Editing a nanobody against an anti-sigma factor antagonist

The target is an anti-sigma factor antagonist from Micromonosporaceae. Its binding site combines an exposed strand, a neighbouring helix and a long N-terminal loop.

Target sequence: MTDGRWEMSPDLESTAAELSLTVVRDGAEVRVAADGEVDMSTADSLRDCLDELLDQKPEKVVVDLAGVTFLDSSGIATLVRAYNRAINQGAGLNVVNCQANVRRVLELTGLLAVMTEGT

Starting nanobody: QVQLQESGGGLVQAGGSLRLSCAASGNISGIYNMGWYRQAPGKERELVAGISSDGSTGYADSVKGRFTISRDNAKNTVYLQMNSLKPEDTAVYYCAVNQTPRFDSSVRITYWGQGTQVTVSS

In silico complex, binder last:
């Protein structure tokens, strides 16, 4: 029973990740599932991940926020930057599965409708 | 961004062998684990074998002694040699990698391949 030492998902015994990202490409769409907290200490890594995905010229990026328990102004800025970049290169970016606290923040800042449009 | 390309699946008779390959490309810096999962129809995806950057390996009990994982760091490719195949090994086999971004050890990224079918006929 040594399978528990090999985890391809967050919550490993060897490290305590604050944010875990899972990337799955499905044709011209790429999906990024985030688990954990997006704040000043993790937002730059999320930004770099999204930038690298957008460098590959997908038609659409889907950011799955189901596992995101905390999203501050750094995380909001990161999502806005990625959205604008996607639109400027002729692609789309949507967020999905927001938890209630994150959805409320996106509503209050006027971003929820924009980032969920067409989903 | 890491892209994964699996190959080597197919149809084989029981007792036969197959070798799966998974080549990682793109921004591969910081990949520390590579491995194989499988999913049979109606079953959950399960870990088959994994290999770390230091060469440490792990196997599911059901494949120990029959499957061997190895890694070619120069090619950023992981291999799964599958010997003495049984019908119970029939599944879609998925490559997966774990990466830590160079600047941020508090973040982990997991990439999945699209899968390759392995079918073992009796």
């Amino acid at each position: 029973m040594t399978d528990g030492r090999w985890e391809m998902s967050p919550d490993l015994e060897s490290t305590a990740a604050e944010l875990s990202l899972t990337v799955v490409r499905d044709g011209a769409e790429v999906r990024v599932a985030a688990d954990g907290e997006v704040d000043m200490s993790t937002a730059d890594s999320l930004r770099d991940c999204l930038d690298e995905l957008l460098d590959q010229k997908p038609e659409k990026v889907v950011v799955d926020l189901a596992g995101v328990t905390f999203l501050d102004s750094s995380g909001i800025a990161t999502l806005v930057r990625a959205y604008n970049r996607a639109i400027n290169q002729g692609a789309g970016l949507n967020v999905v599965n927001c938890q209630a606290n994150v959805r409320r923040v996106l509503e209050l800042t006027g971003l929820l409708a924009v980032m969920t449009e067409g989903t | 961004q890491v892209q994964l390309q699996e190959s080597g699946g197919g149809l084989v008779q029981a007792g036969g062998s197959l070798r799966l390959s998974c080549a990682a490309s793109g921004n591969i810096s910081g990949i520390y684990n590579m491995g194989w999962y499988r999913q049979a129809p109606g079953k959950e995806r399960e870990l088959v074998a994994g290999i770390s950057s230091d060469g440490s390996t792990g196997y599911a009990d059901s494949v120990k002694g029959r499957f061997t994982i190895s890694r070619d760091n120069a090619k950023n490719t992981v291999y799964l040699q599958m010997n003495s195949l049984k019908p119970e090994d029939t599944a879609v086999y998925y490559c997966a990698v774990n990466q830590t971004p160079r600047f941020d050890s508090s973040v982990r990224i997991t990439y999945w391949g699209q899968g390759t079918q392995v079918t073992v006929s009796s």

All structures and binding effects here are computed, not measured. Numbering is sequential along each chain and follows no antibody scheme. Residues belong to the binder unless marked as the target's.

At the start, CDR3 and the adjoining W112 pair backbone to backbone with target E18 to V23. V107, I109 and Y111 cover hydrophobic side chains there, while Q1 and N27 reach target E52 on the helix. Each variant is made from the template, the best design so far, and replaces it only if predicted to be better.

Problem: Does G50L+S106N cost us any binding?

Solution: No, predicted binding holds, although the pose shifts. In CDR2, position 50 trades a faint contact with target W6 for one with target M8. N106 keeps serine's backbone hydrogen bonds to target E18 and L19, which need no particular side chain.

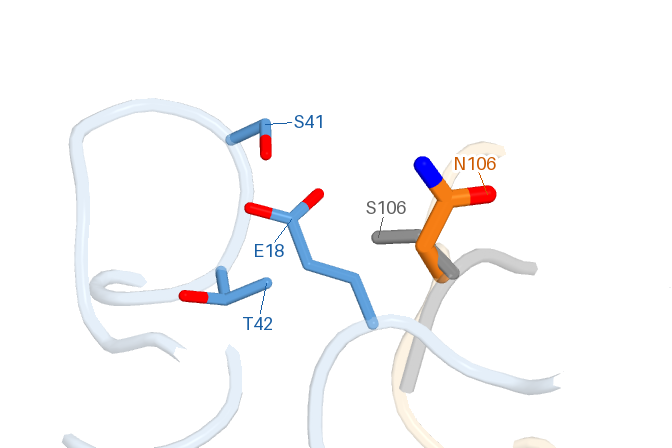
S106N near target E18, S41 and T42, with the old side chain gray, the new one orange and the target blue. Only one of the repeated predictions is pictured each time, with dashes for its possible hydrogen bonds; the text counts only contacts that most of the models share.

Problem: Does S52D+R108H strengthen the binder's hold?

Solution: No, modelled binding stays roughly level. Position 52 in CDR2 still grazes target W6. H108 keeps the strand pairing and exchanges arginine's contact with target L12 for hydrogen bonds to target P10 and S14, apparently an even trade.

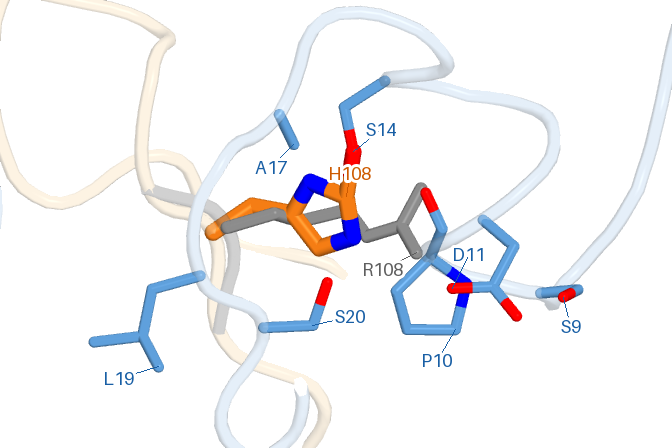
R108H near target P10, S14, A17 and L19.

Problem: Is this binder improved by S56M+Y59K+Y111G?

Solution: It appears not; predicted binding is far worse, with no reliable pose. S56 and Y59 in CDR2 have no lasting contacts in the template, whereas Y111 rests against target V23. Glycine there may leave the paired strand too flexible, though the edits are not separated.

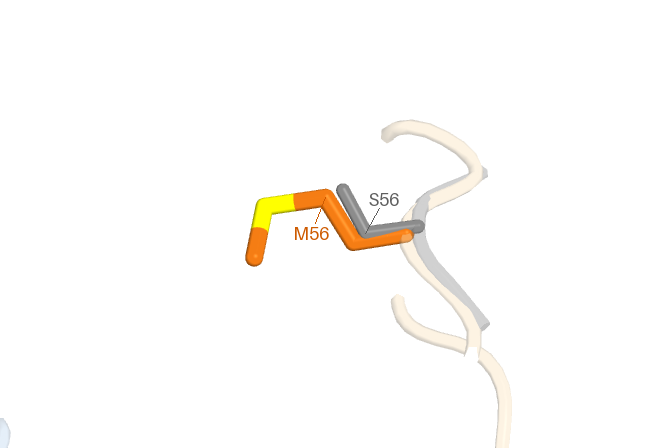
S56M overlaid on the template's pose, with no target residue near enough to draw.

Problem: What is the predicted binding consequence of R108K+I109S?

Solution: Decline. No dependable pose emerges. In the template, R108 lies against target L12 and A17, and I109 against target L21. Lysine preserves the charge, so putting a small polar serine beside that leucine is the likelier cause.

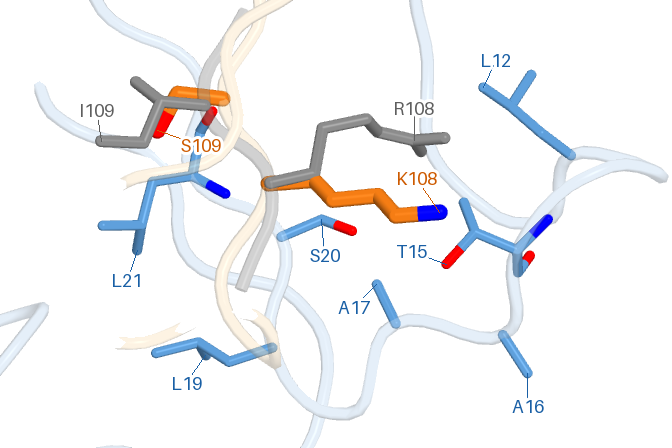
R108K+I109S overlaid on the template's pose, near target L12, A17 and L21.

Problem: What happens to binding with D104P+S106T?

Solution: It is predicted to stay about the same. Position 104 in CDR3 makes no lasting contact either way. T106 loses serine's packing against target E18 but keeps the backbone bonds, which may matter more.

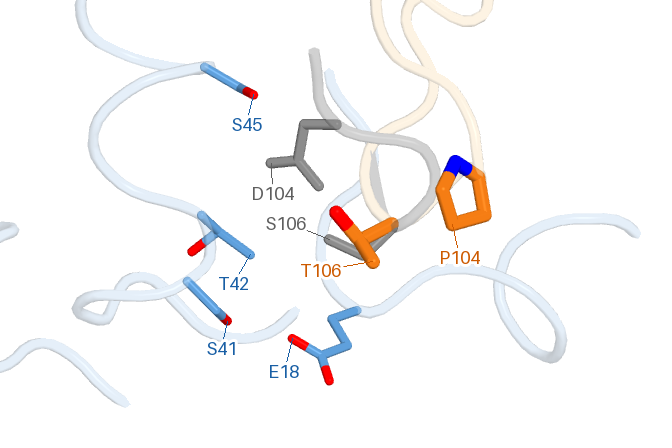
D104P+S106T near target E18, T42 and S45.

Problem: Could G50Y+G58E cost the binder some grip?

Solution: No, the modelled grip stays as before. Both CDR2 glycines skim target W6. In the shifted pose, Y50 meets target L12, but E58 finds no partner and N33 loses its packing against target W6, so gains and losses may cancel.

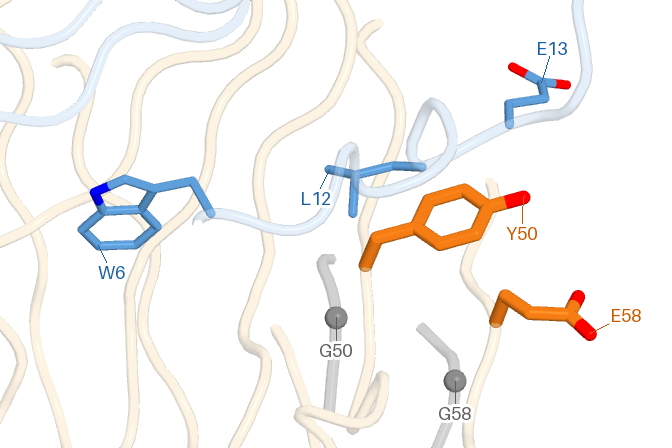
G50Y+G58E near target W6, L12 and E13.

Problem: Does T100R+R108T cost us anything in binding?

Solution: No, it gains predicted binding and becomes the template. Where T100 in CDR3 has no steady partner, R100 forms a salt bridge with target E13. T108, a residue well suited to strands, keeps the backbone pairing and leaves target L12 and A17 to touch target P10 and hydrogen-bond to target S20. Either edit could be responsible.

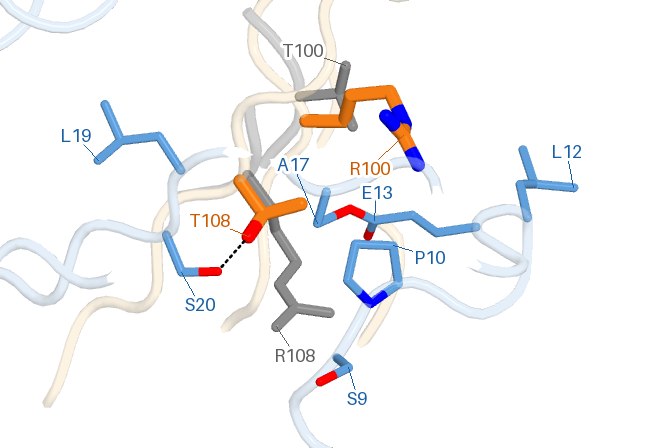
T100R+R108T near target P10, E13 and S20.

Problem: Does I51Q+F103L strengthen the hold on the target?

Solution: No, computed binding stays about where it was. The pose shifts, and position 51 in CDR2 loses only a glancing contact with target W6. Position 103 in CDR3 remains unengaged.

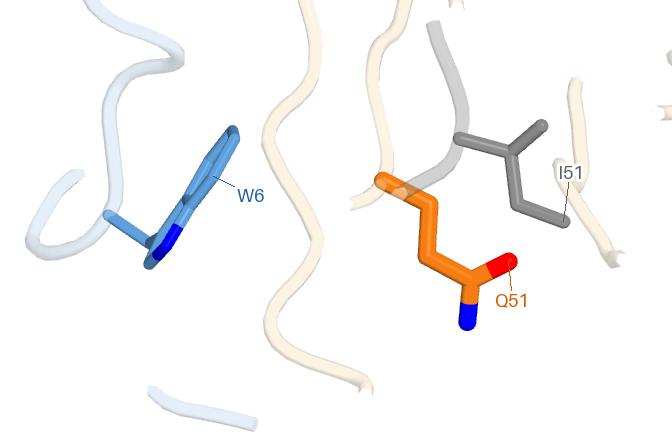
I51Q near target W6.

Problem: Is the binder improved by Y32K+R102I?

Solution: It appears not; predicted binding worsens. Y32 in CDR1 rests against target P10, while K32 finds no partner. Position 102 in CDR3 still grazes target S45, but S105 loses its hydrogen bond to that residue and T110 its packing against target T22. N98 gains contact with target L12, seemingly too little to compensate.

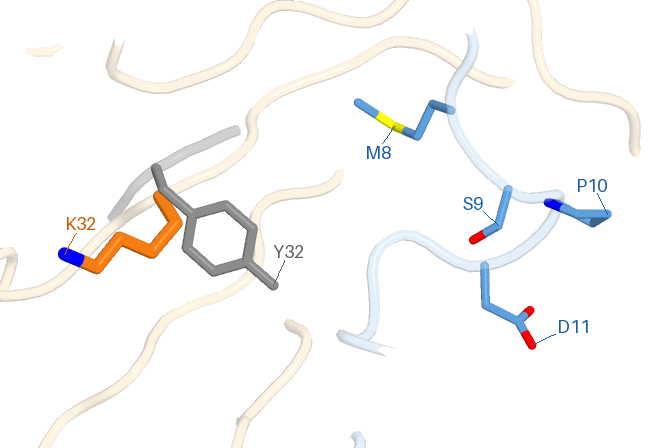
Y32K near target M8 to D11.

Problem: What binding effect is expected from A96M+N98Y?

Solution: None. At the start of CDR3, M96 gives up alanine's packing against target M8. Y98 swaps asparagine's hydrogen bond to the backbone of target M8 for bonding and packing with target E13, plausibly balancing the loss.

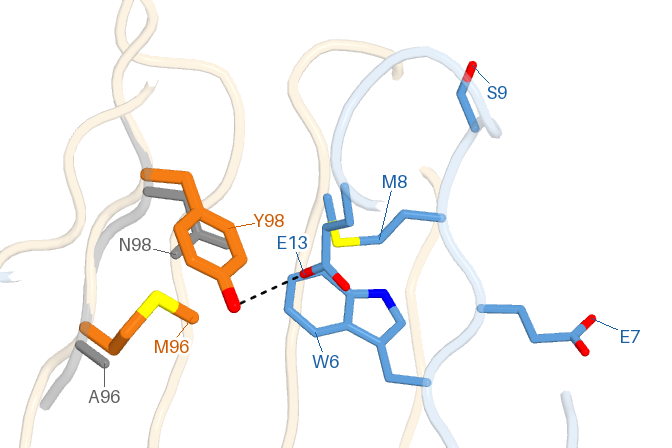
A96M+N98Y near target W6, M8 and E13.

Problem: What happens if we go with T57R+S106G?

Solution: Predicted binding is roughly unchanged. Position 57 in CDR2, previously free, just brushes target W6. G106 sheds serine's packing against target A17 and E18 yet keeps the strand pairing, again suggesting that the backbone does most of the work here.

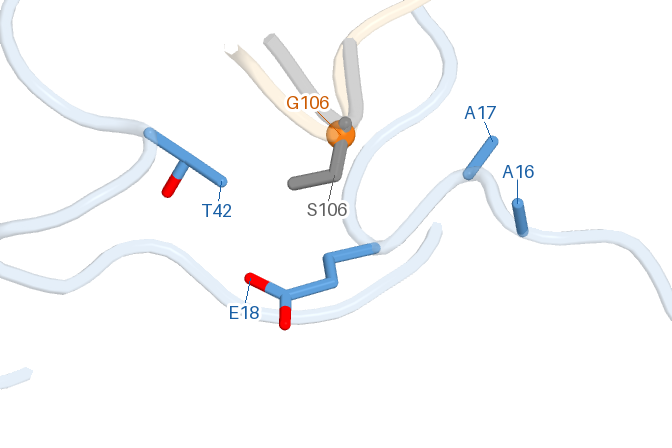
S106G near target A17, E18 and T42.

Problem: Could G58N+S106D cost some grip?

Solution: No, the modelled grip tightens, and this becomes the template. The pose shifts, and position 58 goes from skimming target D3 to lying against target L12. D106 keeps much the same contacts as serine, with a hydrogen bond to the backbone of target E18. The new CDR2 contact may help, but neither edit is tried alone.

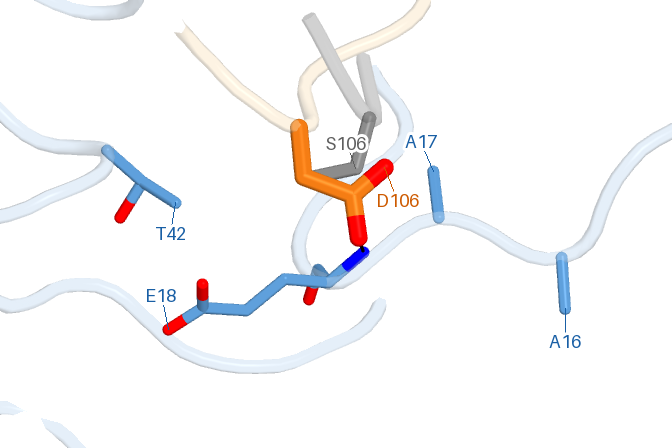
S106D near target A17, E18 and T42.

Problem: Does N33Q+S56R+R100G cost us any binding?

Solution: Yes, predicted binding falls sharply, leaving no trustworthy pose. In this template all three positions only brush the target loop from L12 to T15, so the contacts do not explain so large a loss.

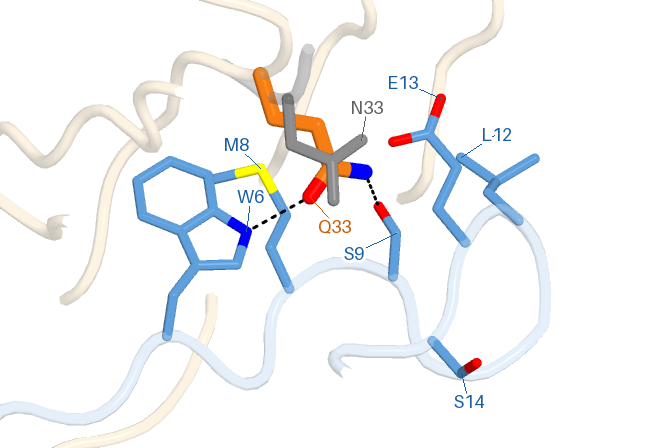
N33Q near target W6, E13 and S14.

Problem: Does R102F+V107M strengthen the binder's hold?

Solution: No, computed binding is far weaker and the pose is uncertain. In the template, R102 forms a salt bridge with target D48, which phenylalanine cannot make. V107 nestles among target L19, L21, T42 and S45, where a longer methionine may not fit.

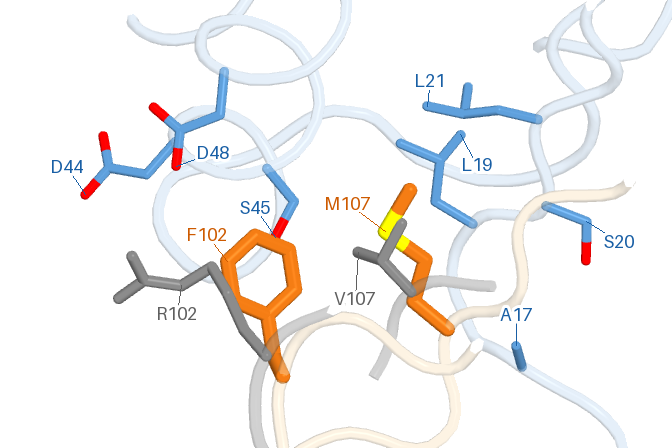
R102F+V107M overlaid on the template's pose, near target L19, L21, S45 and D48.

Problem: Is this binder improved by V97Q+S105L?

Solution: It appears not; predicted binding is much worse, with no settled pose. In the template's CDR3, V97 only grazes target W6, while S105 hydrogen-bonds to target S45. Leucine's side chain cannot make that bond, and a polar glutamine might also disturb the loop's base.

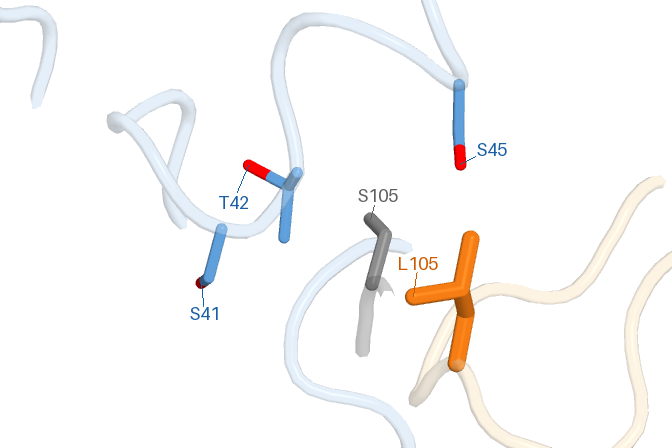
S105L near target S41, T42 and S45.

Problem: What is the predicted consequence of S56M+N98V+V107L?

Solution: Decline, and a large one, with no reliable pose. S56 only skims target L12 in the template, but N98 makes a hydrogen bond to target W6 that valine's side chain cannot. Leucine at 107 may also crowd the niche between the target's strand and helix. The effects cannot be separated.

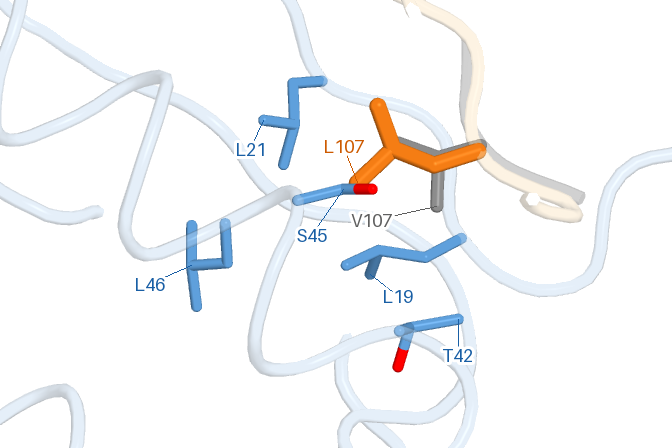
V107L near target L19, L21, T42 and S45.

Problem: What happens to binding with Y32F+Y111I?

Solution: It is predicted to improve, and both edits enter the template. Y32 only grazes target E13, whereas F32 settles against target E13 and T15. N33 and S53 also gain hydrogen bonds to target E13. I111 touches target V23 less than tyrosine does, so the gain probably comes from the closer fit to the target loop.

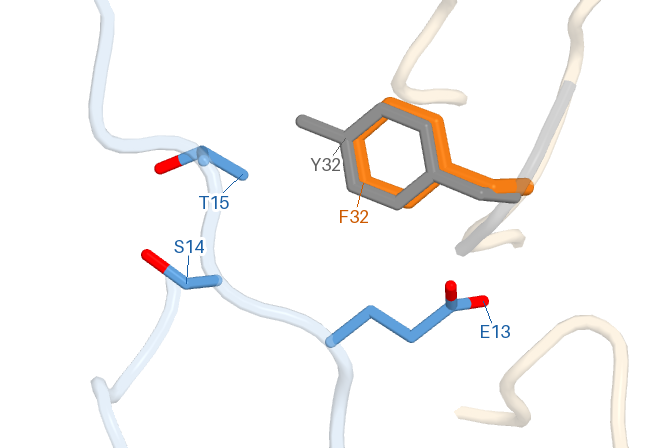
Y32F near target E13, S14 and T15.

Problem: Could S53R+S56N+I111Y cost the binder some grip?

Solution: No, the predicted grip tightens, and the edits are kept. In CDR2, R53 gives up serine's hydrogen bonds to target E13, though its charge may suit this acidic loop. N56 keeps the packing against target D11 and adds a hydrogen bond to its backbone. The restored Y111 again covers target V23. Any of these edits could contribute.

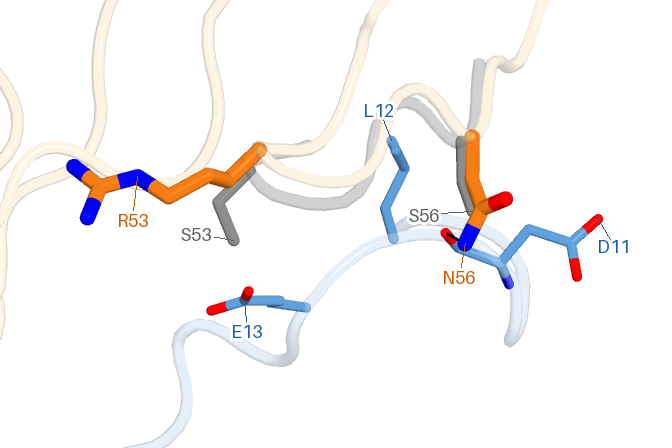
S53R+S56N near target D11, L12 and E13.

This last variant is the best overall, predicted to bind far better than the start and with a confidently modelled interface. It carries Y32F+S53R+S56N+G58N+T100R+S106D+R108T.

Final nanobody: QVQLQESGGGLVQAGGSLRLSCAASGNISGIFNMGWYRQAPGKERELVAGISRDGNTNYADSVKGRFTISRDNAKNTVYLQMNSLKPEDTAVYYCAVNQRPRFDSDVTITYWGQGTQVTVSS

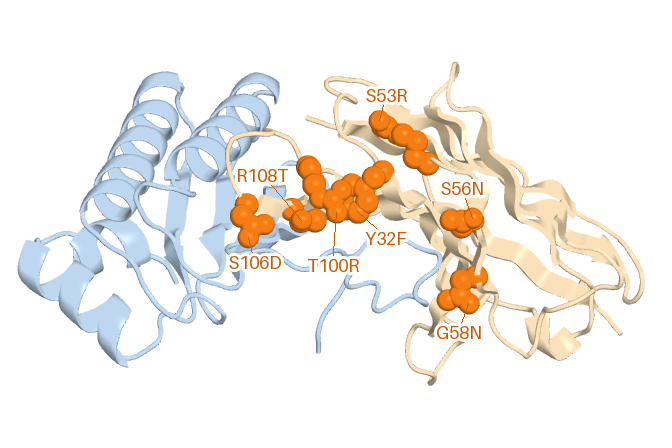
The whole final complex, with the target pale blue, the binder pale orange and side chains that differ from the start as orange spheres.

Against this target, the predictions favor a CDR3 that pairs with the exposed strand through the backbone of positions 106, 108 and 110. Position 106 accepts varied side chains, and threonine suits 108. Alongside, they favor compact V107 and hydrophobic I109 and Y111 over target L19, L21 and V23, with S105 and R102 offering a hydroxyl and a positive charge to target S45 and D48.

Along the target's acidic loop, they favor an aromatic ring at 32, arginine at 100, and asparagines at 33, 56, 58 and 98. They argue against lengthening 107, a small polar residue at 109, glycine at 111, lysine at 32, and removing the polar groups at 98, 100, 102 or 105, although each of these warnings rests on edits made in combination.